Researcher: What should a binder offer a lone lysine that sits beside a greasy groove? That is the puzzle on this target, a STAS domain-containing protein from a Phycisphaerae bacterium.
Target sequence: MSTPETGDVSSGDVPFIMNRVQDWTVVEFRTASLMDPLVLERTGQALYHLIDAEDRRMIILDFSQVQYISSQAIGIVLTMNKKLSGLKRSKFVLCGVGEKLMQLIKITRLDRLLTIKPTQEEAVKVQNIL
The binder is a 93-residue minibinder.
Starting binder sequence: MSEESKVLIERLREMIETIEDLEEKGKKLDRETLYFIAEFAFYSFIDYVKEGGISEDLYDEAKDELDAFRNKGNSPESLIKLLRKFIKLIKEQ

The two are predicted to dock like this:
Amino acid sequence: MSTPETGDVSSGDVPFIMNRVQDWTVVEFRTASLMDPLVLERTGQALYHLIDAEDRRMIILDFSQVQYISSQAIGIVLTMNKKLSGLKRSKFVLCGVGEKLMQLIKITRLDRLLTIKPTQEEAVKVQNIL
Amino acid sequence: MSEESKVLIERLREMIETIEDLEEKGKKLDRETLYFIAEFAFYSFIDYVKEGGISEDLYDEAKDELDAFRNKGNSPESLIKLLRKFIKLIKEQ
Repeated sequence: MSTPETGDVSSGDVPFIMNRVQDWTVVEFRTASLMDPLVLERTGQALYHLIDAEDRRMIILDFSQVQYISSQAIGIVLTMNKKLSGLKRSKFVLCGVGEKLMQLIKITRLDRLLTIKPTQEEAVKVQNIL
Repeated sequence: MSEESKVLIERLREMIETIEDLEEKGKKLDRETLYFIAEFAFYSFIDYVKEGGISEDLYDEAKDELDAFRNKGNSPESLIKLLRKFIKLIKEQ
């Protein structure tokens, strides 16, 4: 039995890896910067594919390596949250969010919309259904 | 006024309140953060306009306000003015 190398959807150059932990799909960003529009277009399409085509309803996004993030990248996160909210028994959790990204989330009041935990270990314990 | 308009206005107001609270507490908002917030608000406004029927006048006016923010020094005060302008534009629809 072999595991996928990177994302089950587009095999394009995306800045994340995926793992399964129990029923969770854990997406770990492997870049310090989520800023490049062309990279983010491919990233968004790959992530939406997990929801739209693969019916993955329990997703963790791990930002522990991310230092710089654009409004476009946050837009992708919001689109994922909206897509998952339309599905029954879905869960969506962010983890590894650094001080700067947390500040942006709080200032834009996205902390009221998104579930954020310190680590993947804490994130897999979340019971909240969207 | 639509429910979508009310939700966007409330978010913009809460952003203003958060910026004002940080200023009162003496927390510095660096230039990159101010610019991020401005862009986030602009694209949220543009998504609102697209859903309600696109007006070239509204897009141009919102873009002019964003550009003025970029050109006149990125301060919390100018950012709040920008956010209030977006609220005004939404209410005028």
The lysine is target K100. How does the starting design meet it and its surroundings?

Modeller: Binder D30, in a loop, forms a salt bridge with target K100, and binder T33 adds a hydrogen bond. Nearby, binder F36 and F40 on helix 2 fill a groove lined by target I69, I74, L78 and L104. Binder T18, L22 and I37 gather around target I107, M15 covers target T108, and E14 pairs with target R112. All structures and binding outcomes here are computed predictions, not laboratory results.

Researcher: Start with M15 on helix 1, which lies against target T108. What does M15→K do?

Modeller: It is a large predicted loss, so the starting design remains the reference. Methionine packs on target T108, whereas lysine only grazes T108 and I107. A likely reason is that a positive charge suits this spot poorly, with target R109 and R112 close by.

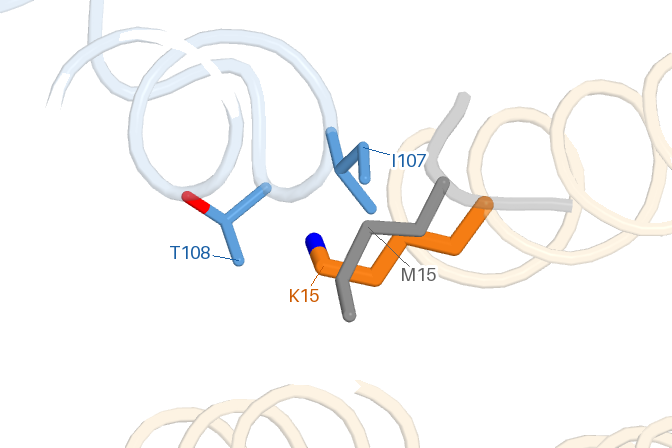
Binder M15→K, with the old side chain gray, the new one orange, and target I107 and T108 blue. Dashes in these pictures mark polar contacts in a single prediction; the text counts only contacts that most of the models share.

Researcher: And an uncharged, aromatic replacement there, M15→F?

Modeller: This variant ranks lower than the reference, which stays in place. F15 still packs on target T108, and binder F36 now reaches T108 too. The contacts don't explain the loss; the rigid ring may simply fit less well than flexible methionine.

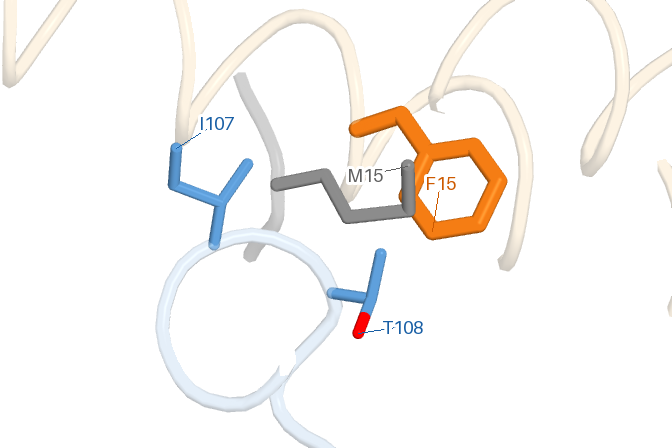
Binder M15→F beside target I107 and T108.

Researcher: Next, a pair: E14→D on helix 1, facing the target's arginines, plus F40→Y on helix 2, in the groove.

Modeller: Together they come out behind in the prediction, and the reference is unchanged. D14 keeps its packing on target R109 and salt-bridges both R109 and R112. Y40, however, holds only target T108 and L110, losing I74 and L78, and binder T33 drops its hydrogen bond to K100. Tyrosine's added hydroxyl may be unwelcome in a greasy groove, though the pair leaves the blame unassigned.

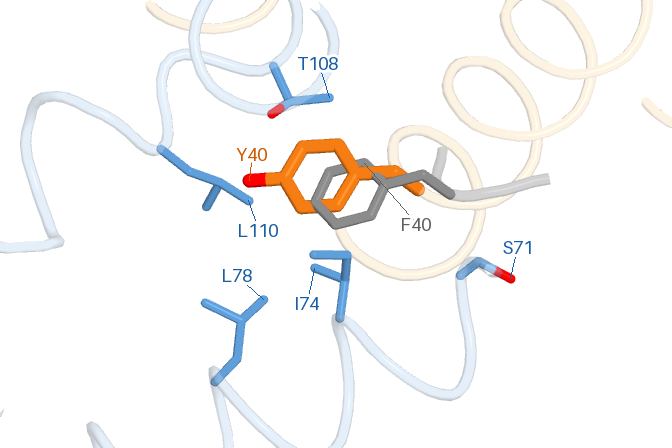
Binder F40→Y, with target S71, I74, L78, T108 and L110.

Researcher: What about I19→A, at the edge of target I107, with T33→W, beside K100 and L104?

Modeller: The pair is predicted to be strongly deleterious, and the reference holds. Isoleucine 19 makes only slight contact with target I107, while T33 bonds to K100 and packs on L104. The variant's placement is too uncertain to read new contacts. Tryptophan's bulk could be a problem at 33, but neither replacement is tested alone.

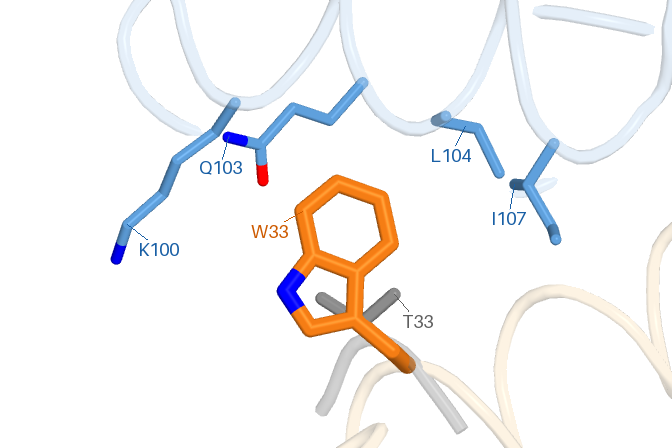
Binder T33→W, with target K100, Q103, L104 and I107.

Researcher: F36 touches more of the target than any other binder residue. Does F36→M keep that reach?

Modeller: Not in the model, and the variant ranks lower, leaving the reference as it was. Phenylalanine packs on target I69, S70, S71, I74 and L104; methionine keeps only I69 and L104. Binder E32 gains a salt bridge with K100 and E39 packs on S71, but T33 loses its bond to K100. The likely cost is the lost aromatic surface.

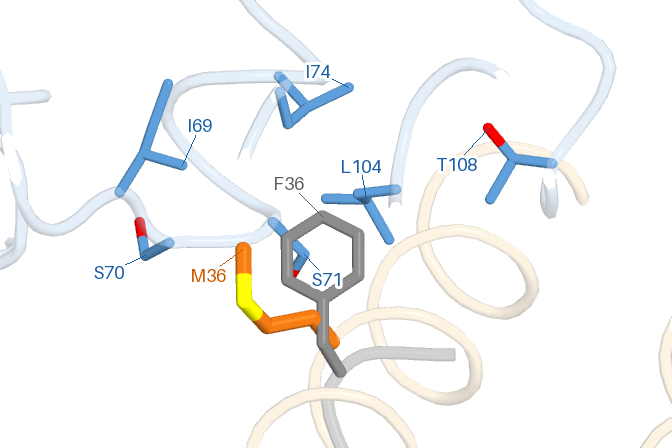
Binder F36→M, with target I69, S70, S71, I74, L104 and T108.

Researcher: Then consider T33→D, an acid near K100, joined with F36→T, a small polar side chain in the groove.

Modeller: A predicted loss again, with no change of reference. D33 does gain a salt bridge with target K100, but gives up the packing on L104. T36 touches only S71 and L104. The new charge pairing evidently doesn't offset the whole change, and the smaller side chain at 36 plausibly contributes, though the two effects aren't separated.

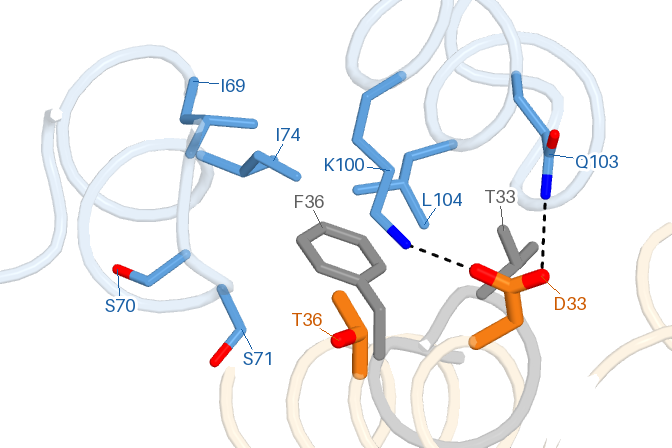
Binder T33→D and F36→T, with target I69, S70, S71, I74, K100, Q103 and L104.

Researcher: Further along helix 2, how does I37→N plus F40→W fare? I37 packs on target I107, and F40 on I74, L78, T108 and L110.

Modeller: It is a large predicted loss, and the reference stays. The model gives no dependable placement for this variant, so its new contacts can't be described. Polar asparagine in place of a greasy residue facing I107 is a plausible liability, but tryptophan's share is unknown.

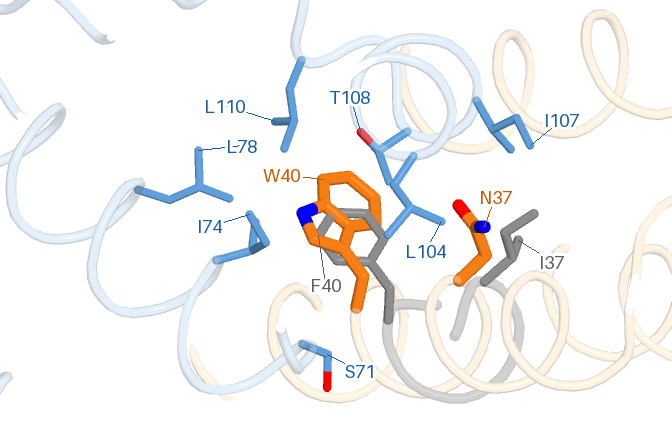
Binder I37→N and F40→W, with target S71, I74, L78, L104, I107, T108 and L110.

Researcher: L29 sits in the loop before helix 2, lightly touching target Q103 and I107. Could L29→Y use that space?

Modeller: It does, yet it comes out behind in the prediction, and the reference is kept. Y29 packs properly on target I107, more firmly than leucine did. The contacts therefore don't account for the loss.

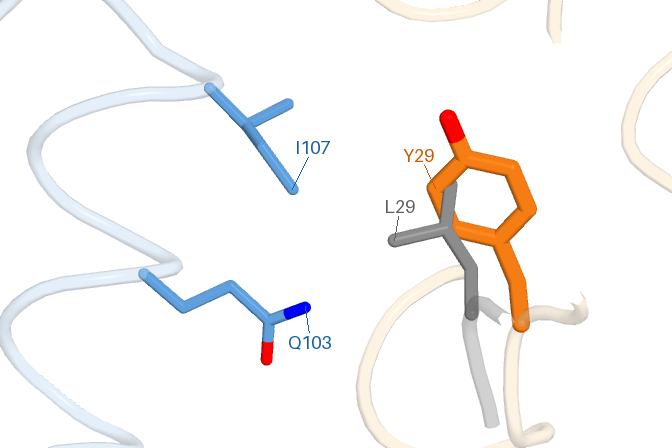
Binder L29→Y, with target Q103 and I107.

Researcher: Now take away two acids: E14→N, opposite target R109 and R112, and D30→L, opposite K100.

Modeller: The prediction is a large loss, so nothing is carried forward. In the reference, E14 salt-bridges R112 and D30 salt-bridges K100. The variant has no reliable modelled placement, but neither new side chain carries the negative charge needed for those pairings. That is the likely reason, without showing which acid matters more.

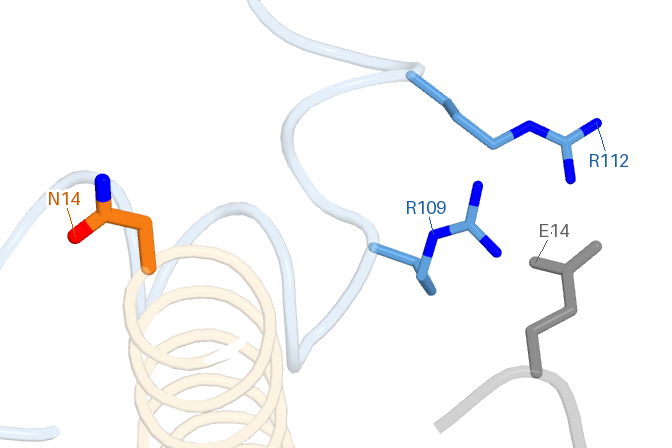
Binder E14→N, laid onto the earlier design's pose, with target R109 and R112.

Researcher: Try R11→A, at the margin near target T108, with L22→F, which faces I107.

Modeller: This variant is predicted to be neutral, and the reference is retained. A11 loses a slight touch on T108, while F22 packs on target Q103 as well as I107. Binder I19 also packs on I107, but T33 loses its bond to K100. Gains and losses may roughly cancel.

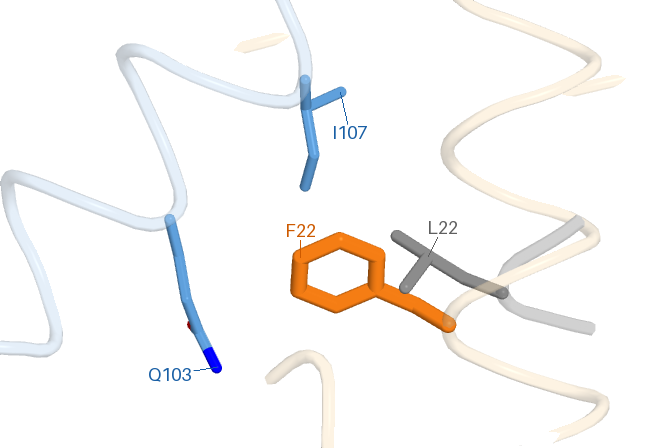
Binder L22→F, with target Q103 and I107.

Researcher: What if T18→D places an acid near target R109, while L29→F puts an aromatic ring in the loop?

Modeller: The two together are a predicted loss; the reference stands. D18 swaps threonine's packing on target I107 for a salt bridge with R109, which E14 now also engages. F29 barely meets I107, and T33 loses its K100 bond. An acid beside greasy I107 may cost more than its pairing returns, but L29→F could share the blame.

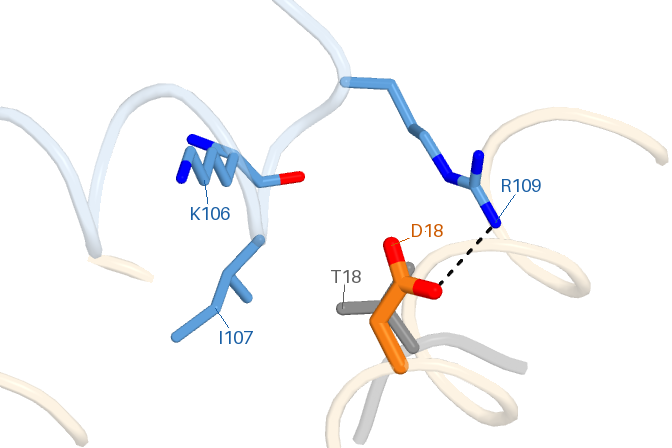
Binder T18→D, with target K106, I107 and R109.

Researcher: Near target S71, both E39 and Y43 make only marginal contact. What does E39→H plus Y43→D do?

Modeller: It ranks higher, and becomes the new reference. Both new residues still only brush S71, so the contacts don't explain the gain. Nor can it be assigned to one replacement.

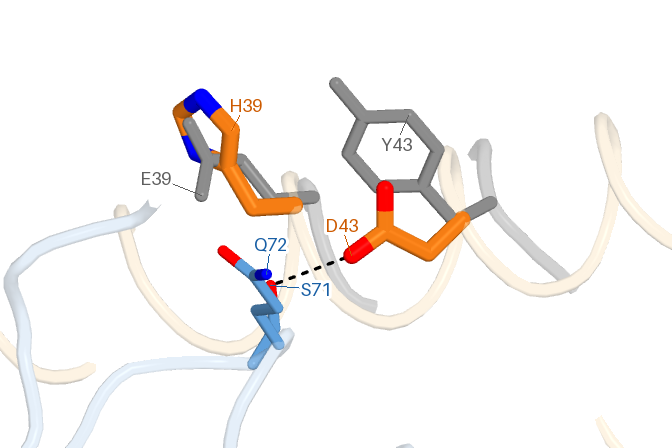
Binder E39→H and Y43→D, with target S71 and Q72.

Researcher: With H39 and D43 in place, how does I19→F combined with F36→M behave?

Modeller: It is a large predicted loss, and the H39, D43 design remains the reference. F19 has no steady contact with the target. M36 again keeps I69 and L104 but gives up S70, S71 and I74. Binder I37 gains L104 and H39 bonds to S71, while T33 loses both its contacts. Less aromatic cover at 36 fits the result, though I19→F may add to the damage.

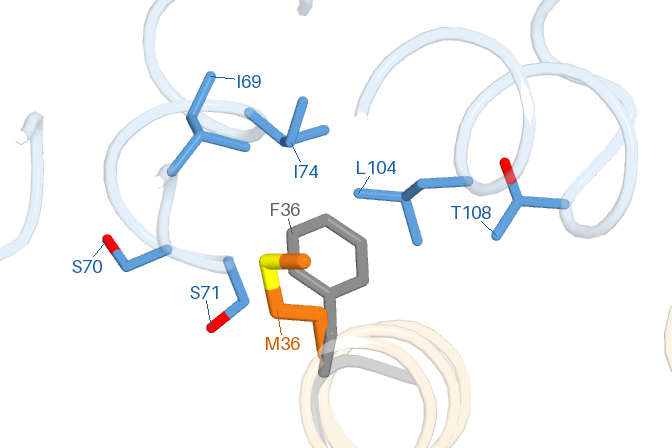
Binder F36→M, with target I69, S70, S71, I74, L104 and T108.

Researcher: Return to 15 with a polar but uncharged side chain: M15→Q.

Modeller: This comes out behind, and the reference doesn't move. Q15 packs on target T108 and hydrogen-bonds to its backbone, and F36 reaches T108 as well. The extra bond doesn't rescue the prediction, perhaps because glutamine is less greasy than methionine.

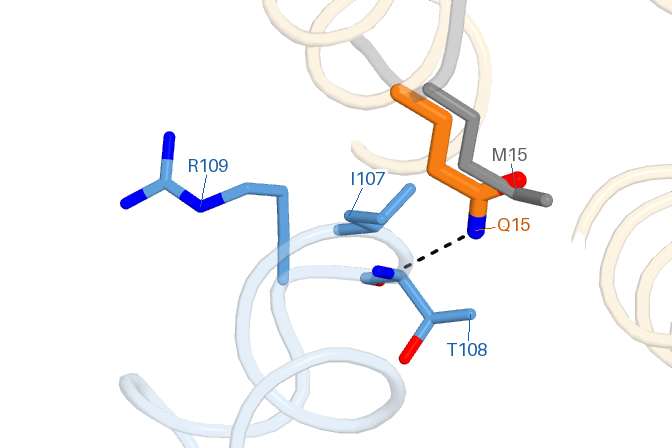
Binder M15→Q, with target I107, T108 and R109.

Researcher: E32, at the start of helix 2, has no steady target contact. What does E32→Y bring?

Modeller: A predicted gain, and a new reference. Y32 packs on target Y68, I69, K100 and L104, and its side chain hydrogen-bonds to the backbone of I69. Binder F40 gives up L78 in exchange. A broad aromatic side chain with a polar tip plausibly suits this mixed patch.

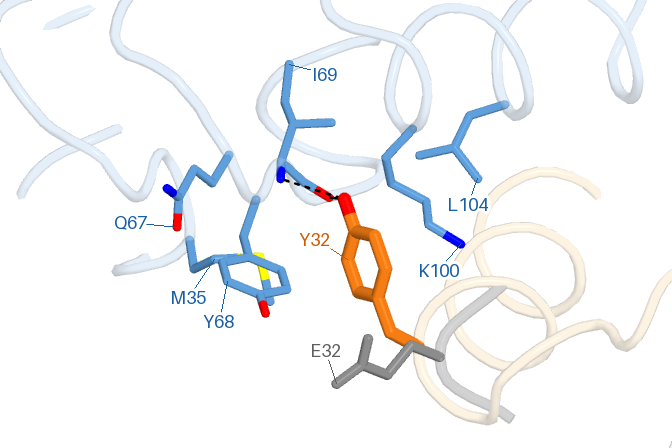
Binder E32→Y, with target M35, Q67, Y68, I69, K100 and L104.

Researcher: Far from all this, E92 lies near the end of helix 4. Does E92→S matter?

Modeller: It is predicted to be neutral, so the reference with Y32 is kept. Neither glutamate nor serine makes steady contact with the target, which fits the lack of effect.

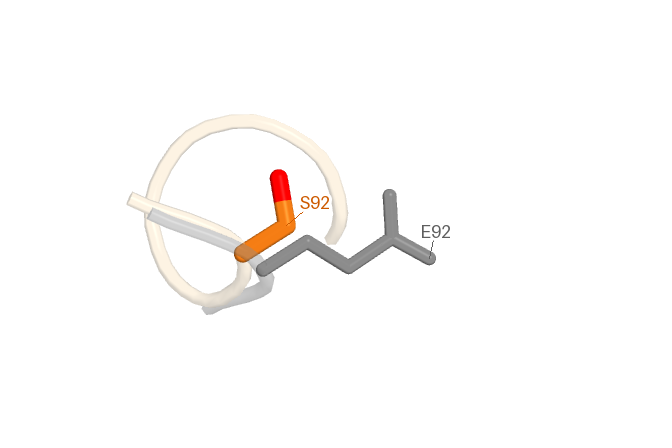
Binder E92→S, with no target residue close enough to be drawn.

Researcher: Then Y32→F, which removes a hydroxyl, plus F36→W, which enlarges the ring in the groove?

Modeller: The pair ranks lower, and the reference is unchanged. F32 packs only on target K100, losing Y68, L104 and both contacts with I69. W36 hydrogen-bonds to the I69 backbone and still packs on S70, S71, I74 and L104, but F40 loses I74. Losing the tyrosine's polar tip may hurt, though the larger ring at 36 could too.

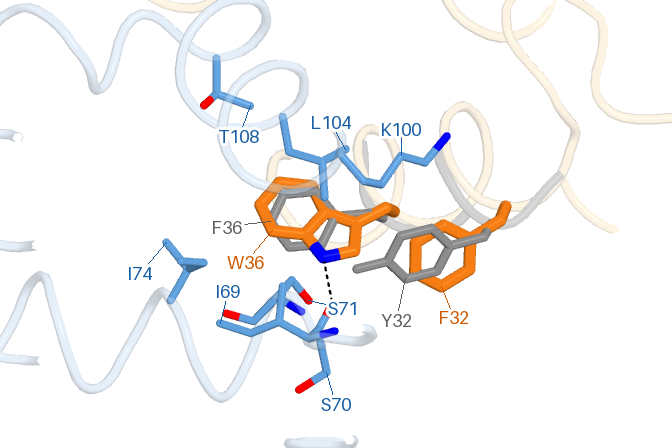
Binder Y32→F and F36→W, with target I69, S70, S71, I74, K100, L104 and T108.

Researcher: Consider two subtle changes on helix 2: T33→S, near K100, and I37→L, against I107.

Modeller: Together they are a predicted gain, and this variant becomes the reference. S33 only lightly touches target K100, Q103 and L104, giving up threonine's firmer contacts. L37 packs on both L104 and I107. Elsewhere, the E14 backbone and T18 each hydrogen-bond to R109, and L29 packs on I107. The wider greasy contact at 37 is a plausible contributor, but the pair doesn't isolate it.

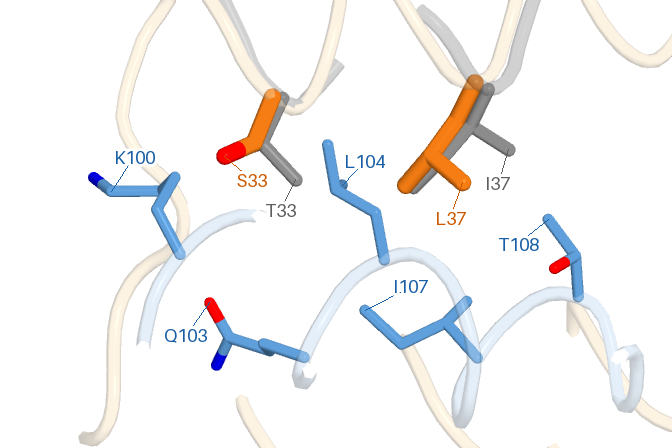
Binder T33→S and I37→L, with target K100, Q103, L104, I107 and T108.

Researcher: Which design ranks best overall?

Modeller: This last reference does, far ahead of the starting design in the prediction. It carries E32→Y, T33→S, I37→L, E39→H and Y43→D.
Best binder sequence: MSEESKVLIERLREMIETIEDLEEKGKKLDRYSLYFLAHFAFDSFIDYVKEGGISEDLYDEAKDELDAFRNKGNSPESLIKLLRKFIKLIKEQ

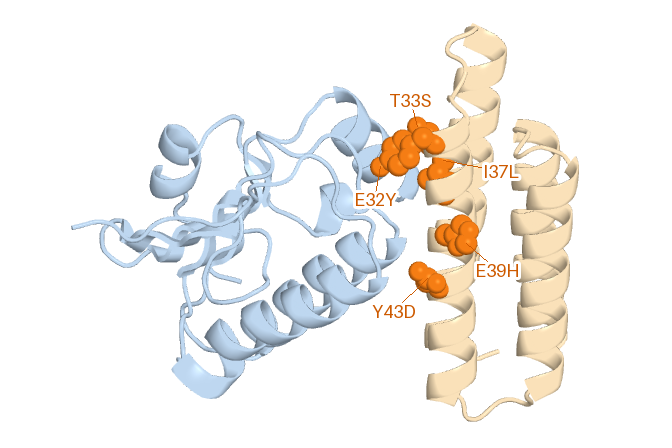
The whole final complex, with the target pale blue, the binder pale orange, and side chains that differ from the start as orange spheres.

Researcher: So what does this target want from a binder?

Modeller: The predictions favor a greasy core with charges at its rim. At 36, keep phenylalanine: methionine alone loses ground, and the pairs containing threonine or tryptophan also fall behind. Phenylalanine is likewise the safest choice at 40, though tyrosine and tryptophan are tested there only in pairs. At 15, methionine outranks lysine, phenylalanine and glutamine, each tried singly, with lysine much the worst.

At 37, favor a greasy side chain facing target I107 and L104; leucine belongs to a winning pair, asparagine to a badly losing one. At 32, tyrosine has the clearest support, since it gains on its own by covering target I69 and K100.

Around the rim, acids at 14 and 30 suit target R109, R112 and K100, and losing both together is costly. More acid isn't automatically better: the pairs placing aspartate at 18 or 33 lose despite new salt bridges. Serine at 33 is acceptable alongside L37, while tryptophan there is a risk. Leave leucine at 29, where tyrosine loses despite better packing. H39 and D43 are worth keeping as a pair, for reasons the contacts leave open. The broad lesson is that an added contact helps only if the side chain also suits its surroundings.